The target is a dehydrogenase from Oxalobacteraceae: MNQAWLTLTSMDGRDIAAPTEAQLTAVLAELYAAPRKTRSKAEAKGNGAPAPAAEPASAALRFGYDDGLMYVIEVSRGGAIRFEEWSDRDCELALAPPRRMSADLTLAQQLWSLMARRQVSRIRELDWH

The starting design is a 63-residue minibinder: HLSRGERRRLRRMLAAMLVETARAFQRVMDEYYRQGGTNPRLARMLRMHDRMIAELKRMIRAV

A model of the two together, with the target as the first chain:
């Protein structure tokens, strides 16, 4: 069996391999606490055209095996969670439709903790929409 | 020699088998790590399912 891997993609697009629990917690705290100050502040102060409906900031935790299945939990500012299951890292075949829920910080931390502990079936058994 | 329709049906059957195997793999994976990631019987089951998943993926690509 090939090595398992875990990768966190933070809100600014940086990938962190094998993130620690503290790194996961810090990214989630940032997602739930404050908007991106430079973009929001500049747009609010500019007196220009209203800010377009932009996609909220998000971060994703990915778990998989080399040449094996991949799972993704994406958390977006505002608490939207998306759970994906893929046949491989290149997303050639979805194993299920994407599932969604709304979550507070505590539940988002639980979901990423379950993924980091490789408890995918427990994630799937949650009350997804 | 398979027709276009027979290939599509075979591909769907293989994809369904892959989903079922992936579900079994996930259940064994959950139990393996719940037990601390050291149980050799569960590790062997994970390797067996992983090989089945790889073979199913190969077969799907070949259709």
């Amino acid at each position: 069996m090939n090595q398992a891997w875990l990768t966190l993609t933070s809100m600014d697009g940086r990938d962190i391999a094998a993130p620690t629990e503290a790194q996961l917690t810090a990214v989630l705290a940032e997602l739930y606490a404050a908007p991106r100050k430079t973009r929001s502040k500049a747009e609010a102060k500019g007196n220009g055209a209203p800010a377009p409906a932009a996609e909220p900031a998000s971060a994703a935790l990915r778990f998989g095996y080399d040449d094996g299945l991949m799972y993704v939990i994406e958390v977006s500012r505002g608490g939207a969670i998306r759970f994906e299951e893929w046949s491989d890292r290149d997303c050639e075949l979805a194993l299920a439709p994407p599932r969604r829920m709304s979550a507070d910080l505590t539940l988002a931390q639980q979901l990423w903790s379950l993924m980091a502990r490789r408890q995918v079936s427990r994630i799937r058994e949650l009350d997804w929409h | 020699h398979l027709s276009r329709g027979e290939r599509r049906r075979l591909r769907r059957m293989l994809a369904a088998m892959l989903v079922e195997t992936a579900r079994a793999f996930q259940r064994v994976m959950d139990e393996y790590y719940r037990q601390g990631g050291t149980n050799p019987r569960l590790a062997r089951m994970l390797r067996m399912h992983d090989r089945m998943i790889a073979e199913l993926k190969r077969m799907i690509r070949a259709v």

Two binder helices lie against a site formed by the target's strand residues Tyr65, Leu69, Tyr71 and Glu85, nearby loops, and an arginine-rich stretch from Arg117 to Arg124. Every structure and change in binding described here is predicted, not measured. Each mutant is compared with the working design, the best so far, which is initially the starting sequence.

## A22E/R61V

Is A22E/R61V predicted to bind more strongly or more weakly than the working design? More weakly. The binder's Ala22 originally rests against target Leu69, and its Arg61 forms a salt bridge with target Glu92. The mutant cannot be placed reliably. Either putting a charge beside leucine or removing the bridge could be responsible.

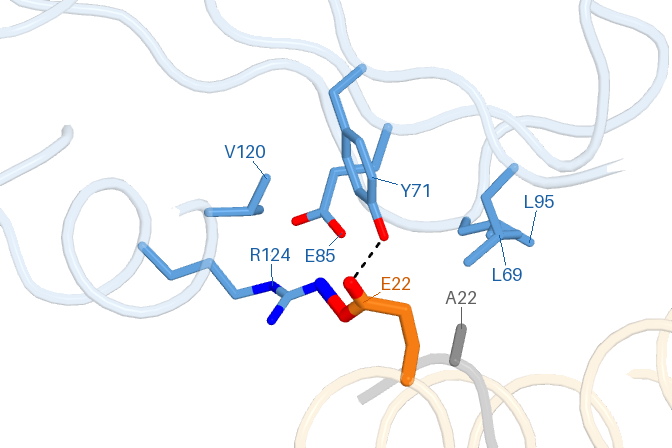
A22E near target Leu69, Tyr71 and Glu85, with the old side chain gray, the new one orange and target residues blue. Only one of the repeated predictions is pictured each time, with dashes for its possible hydrogen bonds; the description keeps to bonds found in a majority of the models.

## Q26E/D50P

How does Q26E/D50P compare with the working design? It probably outperforms it, and both mutations are carried forward. Like Gln26, the binder's Glu26 hydrogen-bonds to target Tyr71. It gives up hydrogen bonds to target Glu85 and Ser121 but forms a salt bridge with Arg124, which may outweigh repulsion from Glu85. On helix 2, Asp50 only grazes target Asn2, and Pro50 makes no lasting contact. This comparison cannot separate the two mutations.

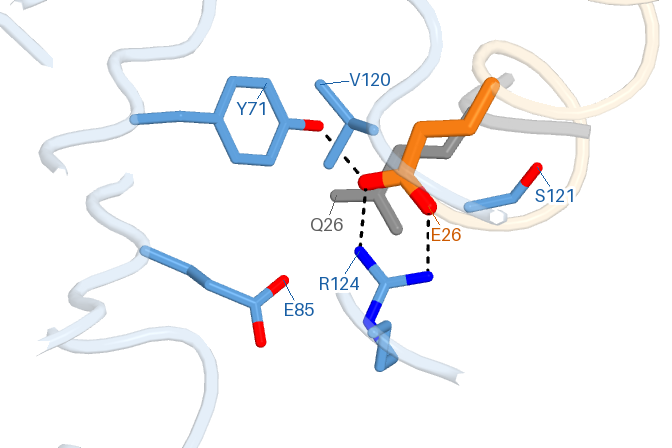
Q26E among target Tyr71, Glu85 and Arg124.

## I53M/K57S

Will the target be bound less tightly after I53M/K57S? Yes, according to the prediction. In the working design, Ile53 sits against target Leu69, while Lys57 hydrogen-bonds to the backbone of target Asp67 and Ser87. No dependable binding arrangement emerges for the mutant. Serine may be too short to reach, methionine may fit poorly, or both.

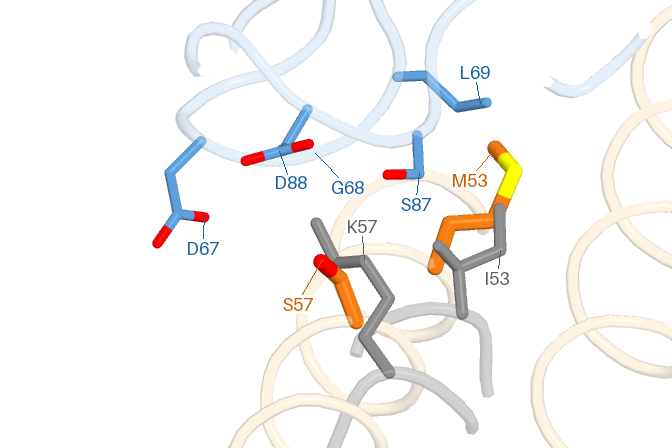
I53M/K57S near target Asp67, Leu69 and Ser87.

## R23D

Does R23D help, hurt or make no difference? It is predicted to hurt badly. The binder's Arg23 pairs with target Glu85 and lies against target Arg124 despite their shared charge. The mutant's placement is uncertain, but aspartate would plausibly turn attraction to Glu85 into repulsion.

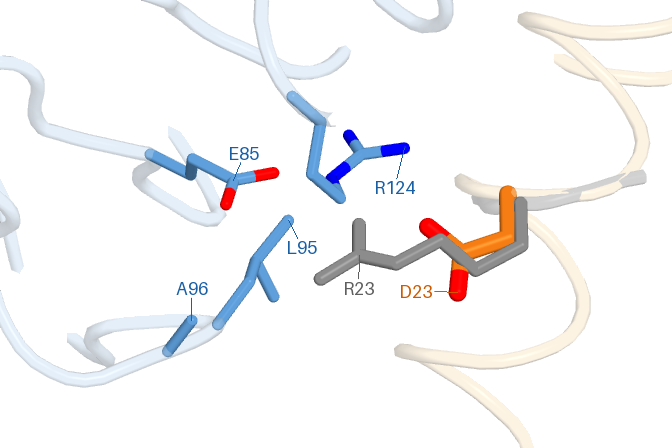
R23D overlaid on the working design's pose, near target Glu85 and Arg124.

## F25L

Would F25L disrupt binding? No, predicted binding looks undisturbed, and the working design keeps Phe25. Both side chains lean on target Tyr65, and in the mutant the binder's Arg47 also meets target Met1. An aromatic ring appears dispensable here.

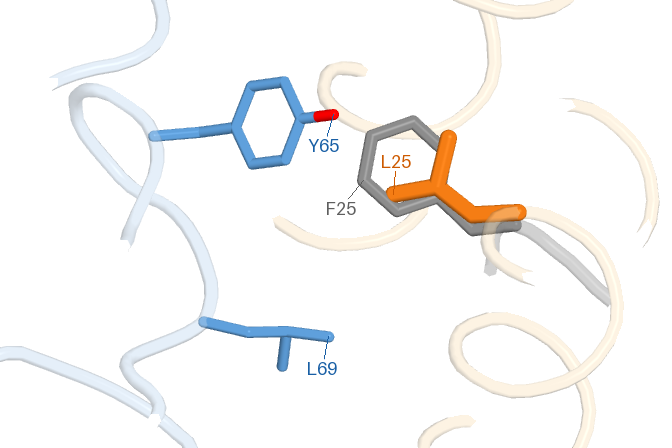
F25L beside target Tyr65 and Leu69.

## D30L

Is the D30L mutant a stronger or weaker binder? Weaker, as modelled. The binder's Asp30 hydrogen-bonds to target Ser121, whereas leucine settles against target Arg118. That particular packing apparently fails to repay the lost polar contact.

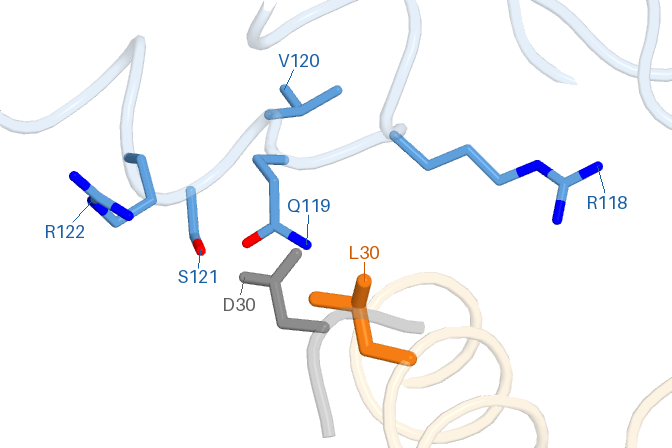
D30L near target Arg118, Gln119 and Ser121.

## M29L

What does M29L do for the binder? The mutant probably matches the working design, so Met29 stays. Leucine keeps contact with target Phe63 and trades Tyr65 for Arg118, while the binder's Lys57 loses its hydrogen bond to the backbone of target Ser87. A hydrophobic side chain of similar size seems acceptable.

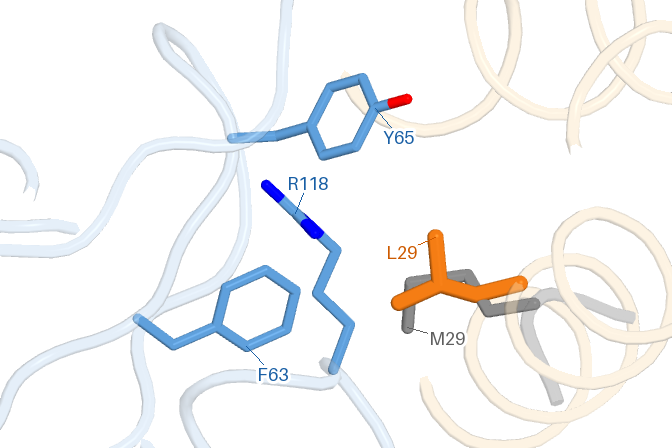
M29L among target Phe63, Tyr65 and Arg118.

## P50D

Will P50D loosen the hold on the target? No, tighter binding is predicted, and the mutation is kept. The restored Asp50 hydrogen-bonds to target Asn2 and touches Tyr65. Removing proline, which cannot donate a backbone hydrogen bond, may also steady helix 2. The working design now differs from the start only by Q26E, showing that mutation to be favorable on its own.

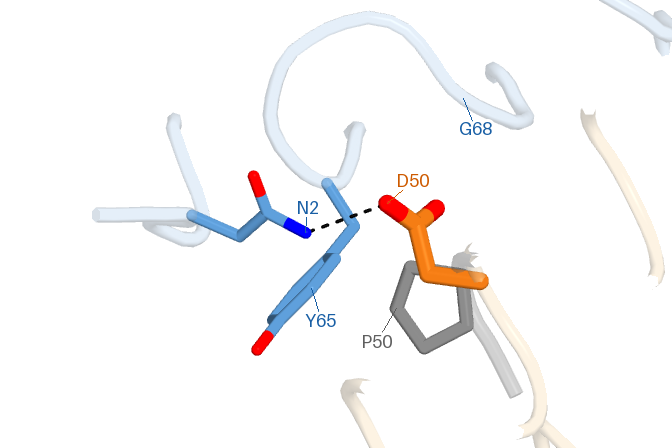
P50D near target Asn2, Tyr65 and Gly68.

## F25A

Is F25A helpful, harmful or neutral? Harmful to predicted binding. Here the binder's Phe25 covers target Tyr65 and Leu69, and alanine keeps hold of neither. Since leucine is tolerated, the position seems to need hydrophobic bulk.

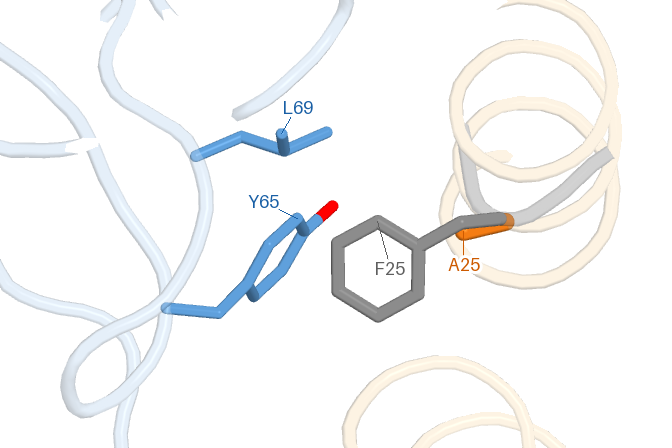
F25A beside target Tyr65 and Leu69.

## D50A

Would D50A disturb the interaction? No, computed binding is about the same, and Asp50 stays. Alanine gives up the contacts with target Asn2 and Tyr65, while the binder's Met29 picks up target Arg118. The benefit of P50D therefore probably comes more from removing proline than from aspartate's contacts.

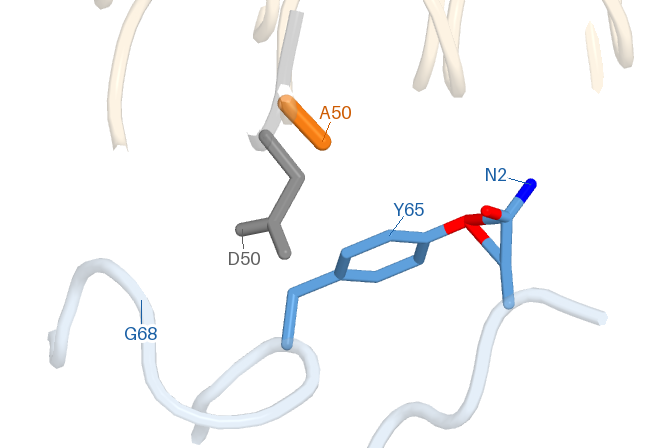
D50A near target Asn2, Tyr65 and Gly68.

## I60V

Does I60V make a stronger or weaker binder? A weaker one is predicted. The binder's Ile60 only brushes target Leu93, and the shorter valine has no consistent partner. So small a contact does not readily explain the result.

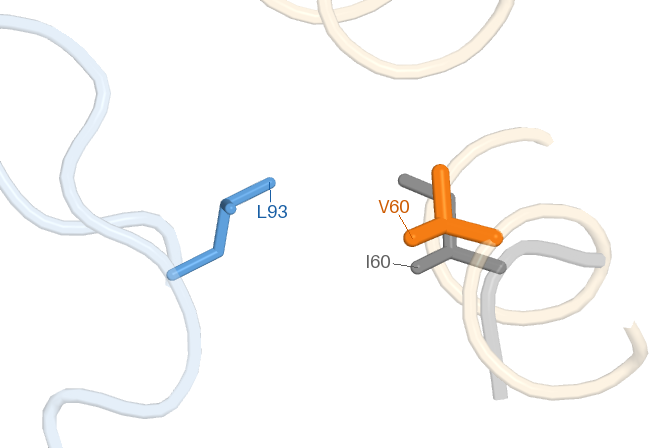
I60V near target Leu93.

## D30M

How does D30M fare against the working design? It is probably on par, and is not adopted. Methionine exchanges the hydrogen bond to target Ser121 for packing against Gln119. That bond is evidently replaceable, and a flexible, unbranched chain may fit this polar stretch better than leucine does.

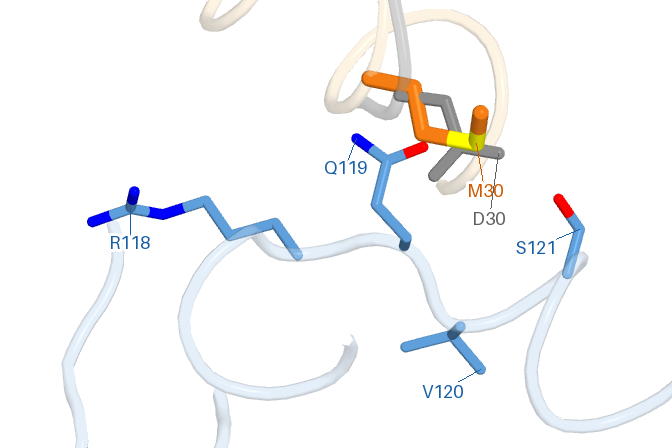
D30M near target Arg118, Gln119 and Ser121.

## Y33V

Will the target be held less tightly after Y33V? No, much more tightly in the prediction, and this becomes the working design. The binder's Tyr33 contacts target Ala4 and Arg118. Valine keeps only Arg118, which the binder's Met29 now also meets. A compact side chain may let helix 1 sit more comfortably, though the contacts alone do not explain so large a gain.

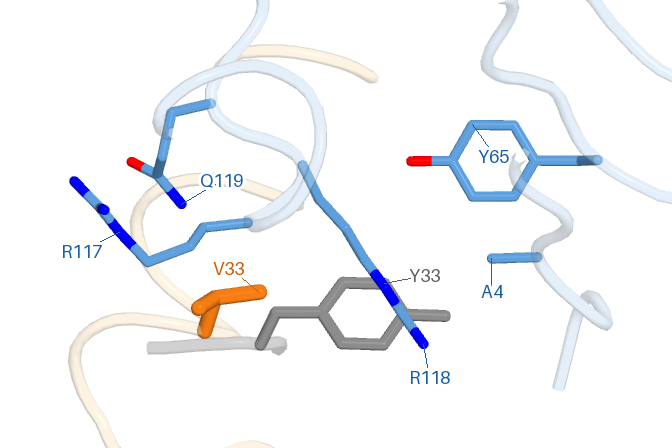
Y33V near target Ala4, Tyr65 and Arg118.

## A16E

Does A16E help, hurt or leave things level? It is predicted to be neutral, and Ala16 stays. Neither alanine nor glutamate engages the target from this binder position, so the added charge probably has little to act on.

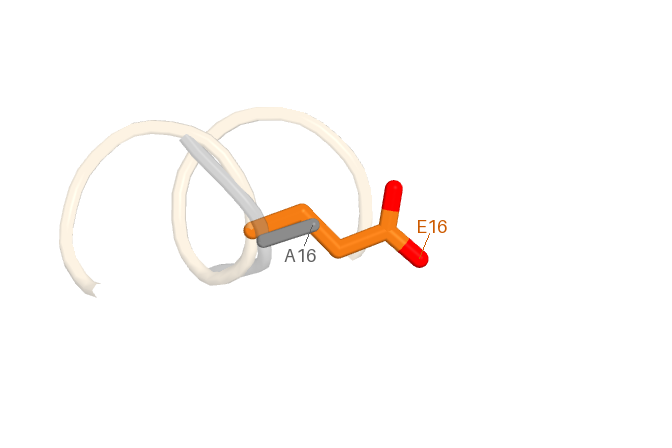
A16E, with no target residue close enough to draw.

## V33D/A43R

Would V33D/A43R disrupt binding? Yes, binding is expected to weaken. The binder's Asp33 replaces valine's packing against target Arg118 with a salt bridge, while position 43 stays clear of the target before and after. The binder also gains contact between Met29 and target Phe63, and a hydrogen bond from Asp30 to target Ser121. Additional contacts do not guarantee a better design.

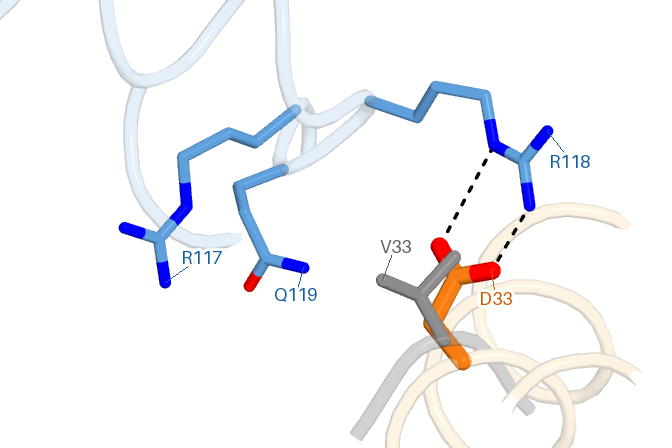
V33D near target Arg117, Arg118 and Gln119.

## M29Y/D30T

Is M29Y/D30T stronger or weaker than the working design? Far weaker, as computed. The binder's Met29 touches target Tyr65 and Arg118, whereas Tyr29 packs against and hydrogen-bonds to Arg118 alone. Thr30 loses the hydrogen bond that Asp30 now makes to target Gln119. The binder's Val33 also loses Arg118, although its Ala22 gains target Leu69. Tyrosine may crowd valine out, but neither mutation is tested alone.

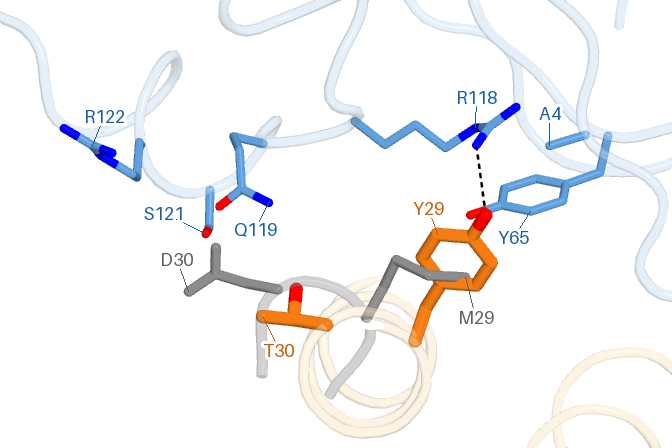
M29Y/D30T near target Tyr65, Arg118 and Gln119.

## A43R

How does A43R alone affect the binder? It probably matches the working design, which keeps Ala43. Neither side chain makes a stable target contact. This points to V33D as the harmful half of the earlier pair, perhaps because aspartate is costly to strip of water and poorly suited to a helix.

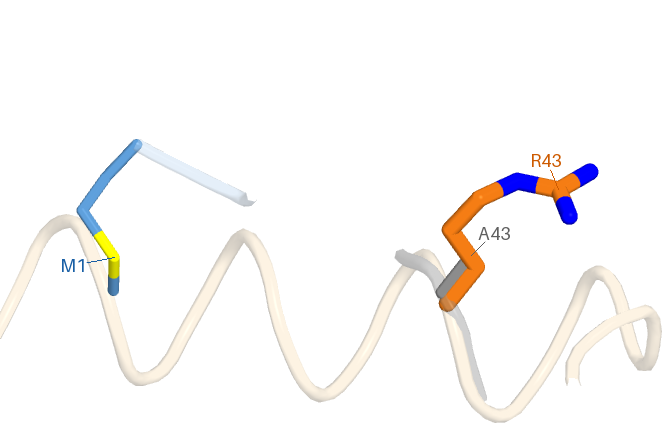
A43R near target Met1.

## V19I

Will V19I weaken the grip on the target? No, modelled binding is about equally tight, and Val19 stays. Both side chains rest on target Leu95, and the mutant's Ala22 also reaches target Leu69. The extra carbon seems to fit without adding much.

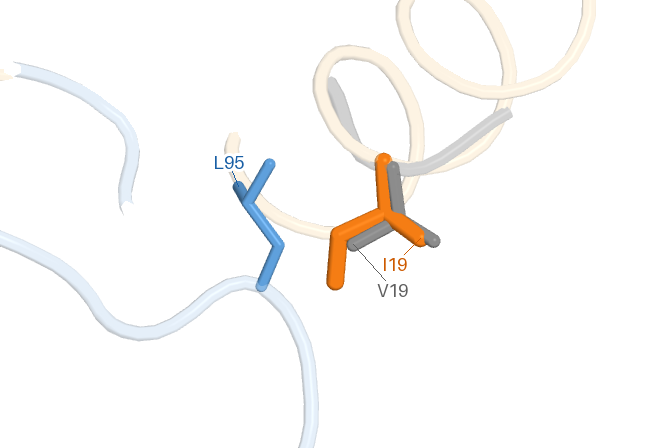
V19I beside target Leu95.

## What this target wants

The best design carries Q26E/Y33V and is predicted to bind far better than the start, with a confidently modelled interface: HLSRGERRRLRRMLAAMLVETARAFERVMDEYVRQGGTNPRLARMLRMHDRMIAELKRMIRAV

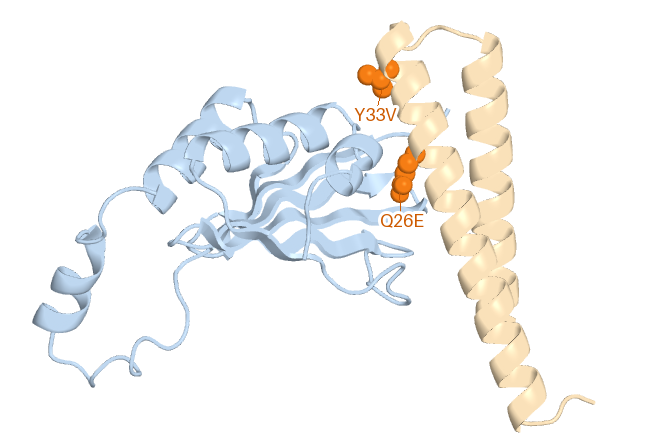
The final complex, with the target pale blue, the binder pale orange and the Q26E/Y33V side chains as orange spheres.

On binder helix 1, the predictions favor complementary charges: Arg23 for target Glu85, and Glu26 for target Arg124, with a hydrogen bond to Tyr71. Around them they favor hydrophobic side chains: valine or isoleucine at 19, joining Leu18 on target Leu95; phenylalanine or leucine at 25 for target Tyr65; methionine or leucine at 29; and compact valine at 33 for target Arg118. Position 30 accepts aspartate or methionine.

On helix 2, the favored design keeps Ile53 on target Leu69, Lys57 at the backbone of target Asp67 and Ser87, and Arg61 paired with target Glu92, though each is tested only in a double mutant. Positions 16 and 43 tolerate the charges tried.

The predictions disfavor aspartate at 23 and probably at 33, alanine at 25, leucine at 30, proline at 50, valine at 60, and the pairs A22E/R61V, I53M/K57S and especially M29Y/D30T.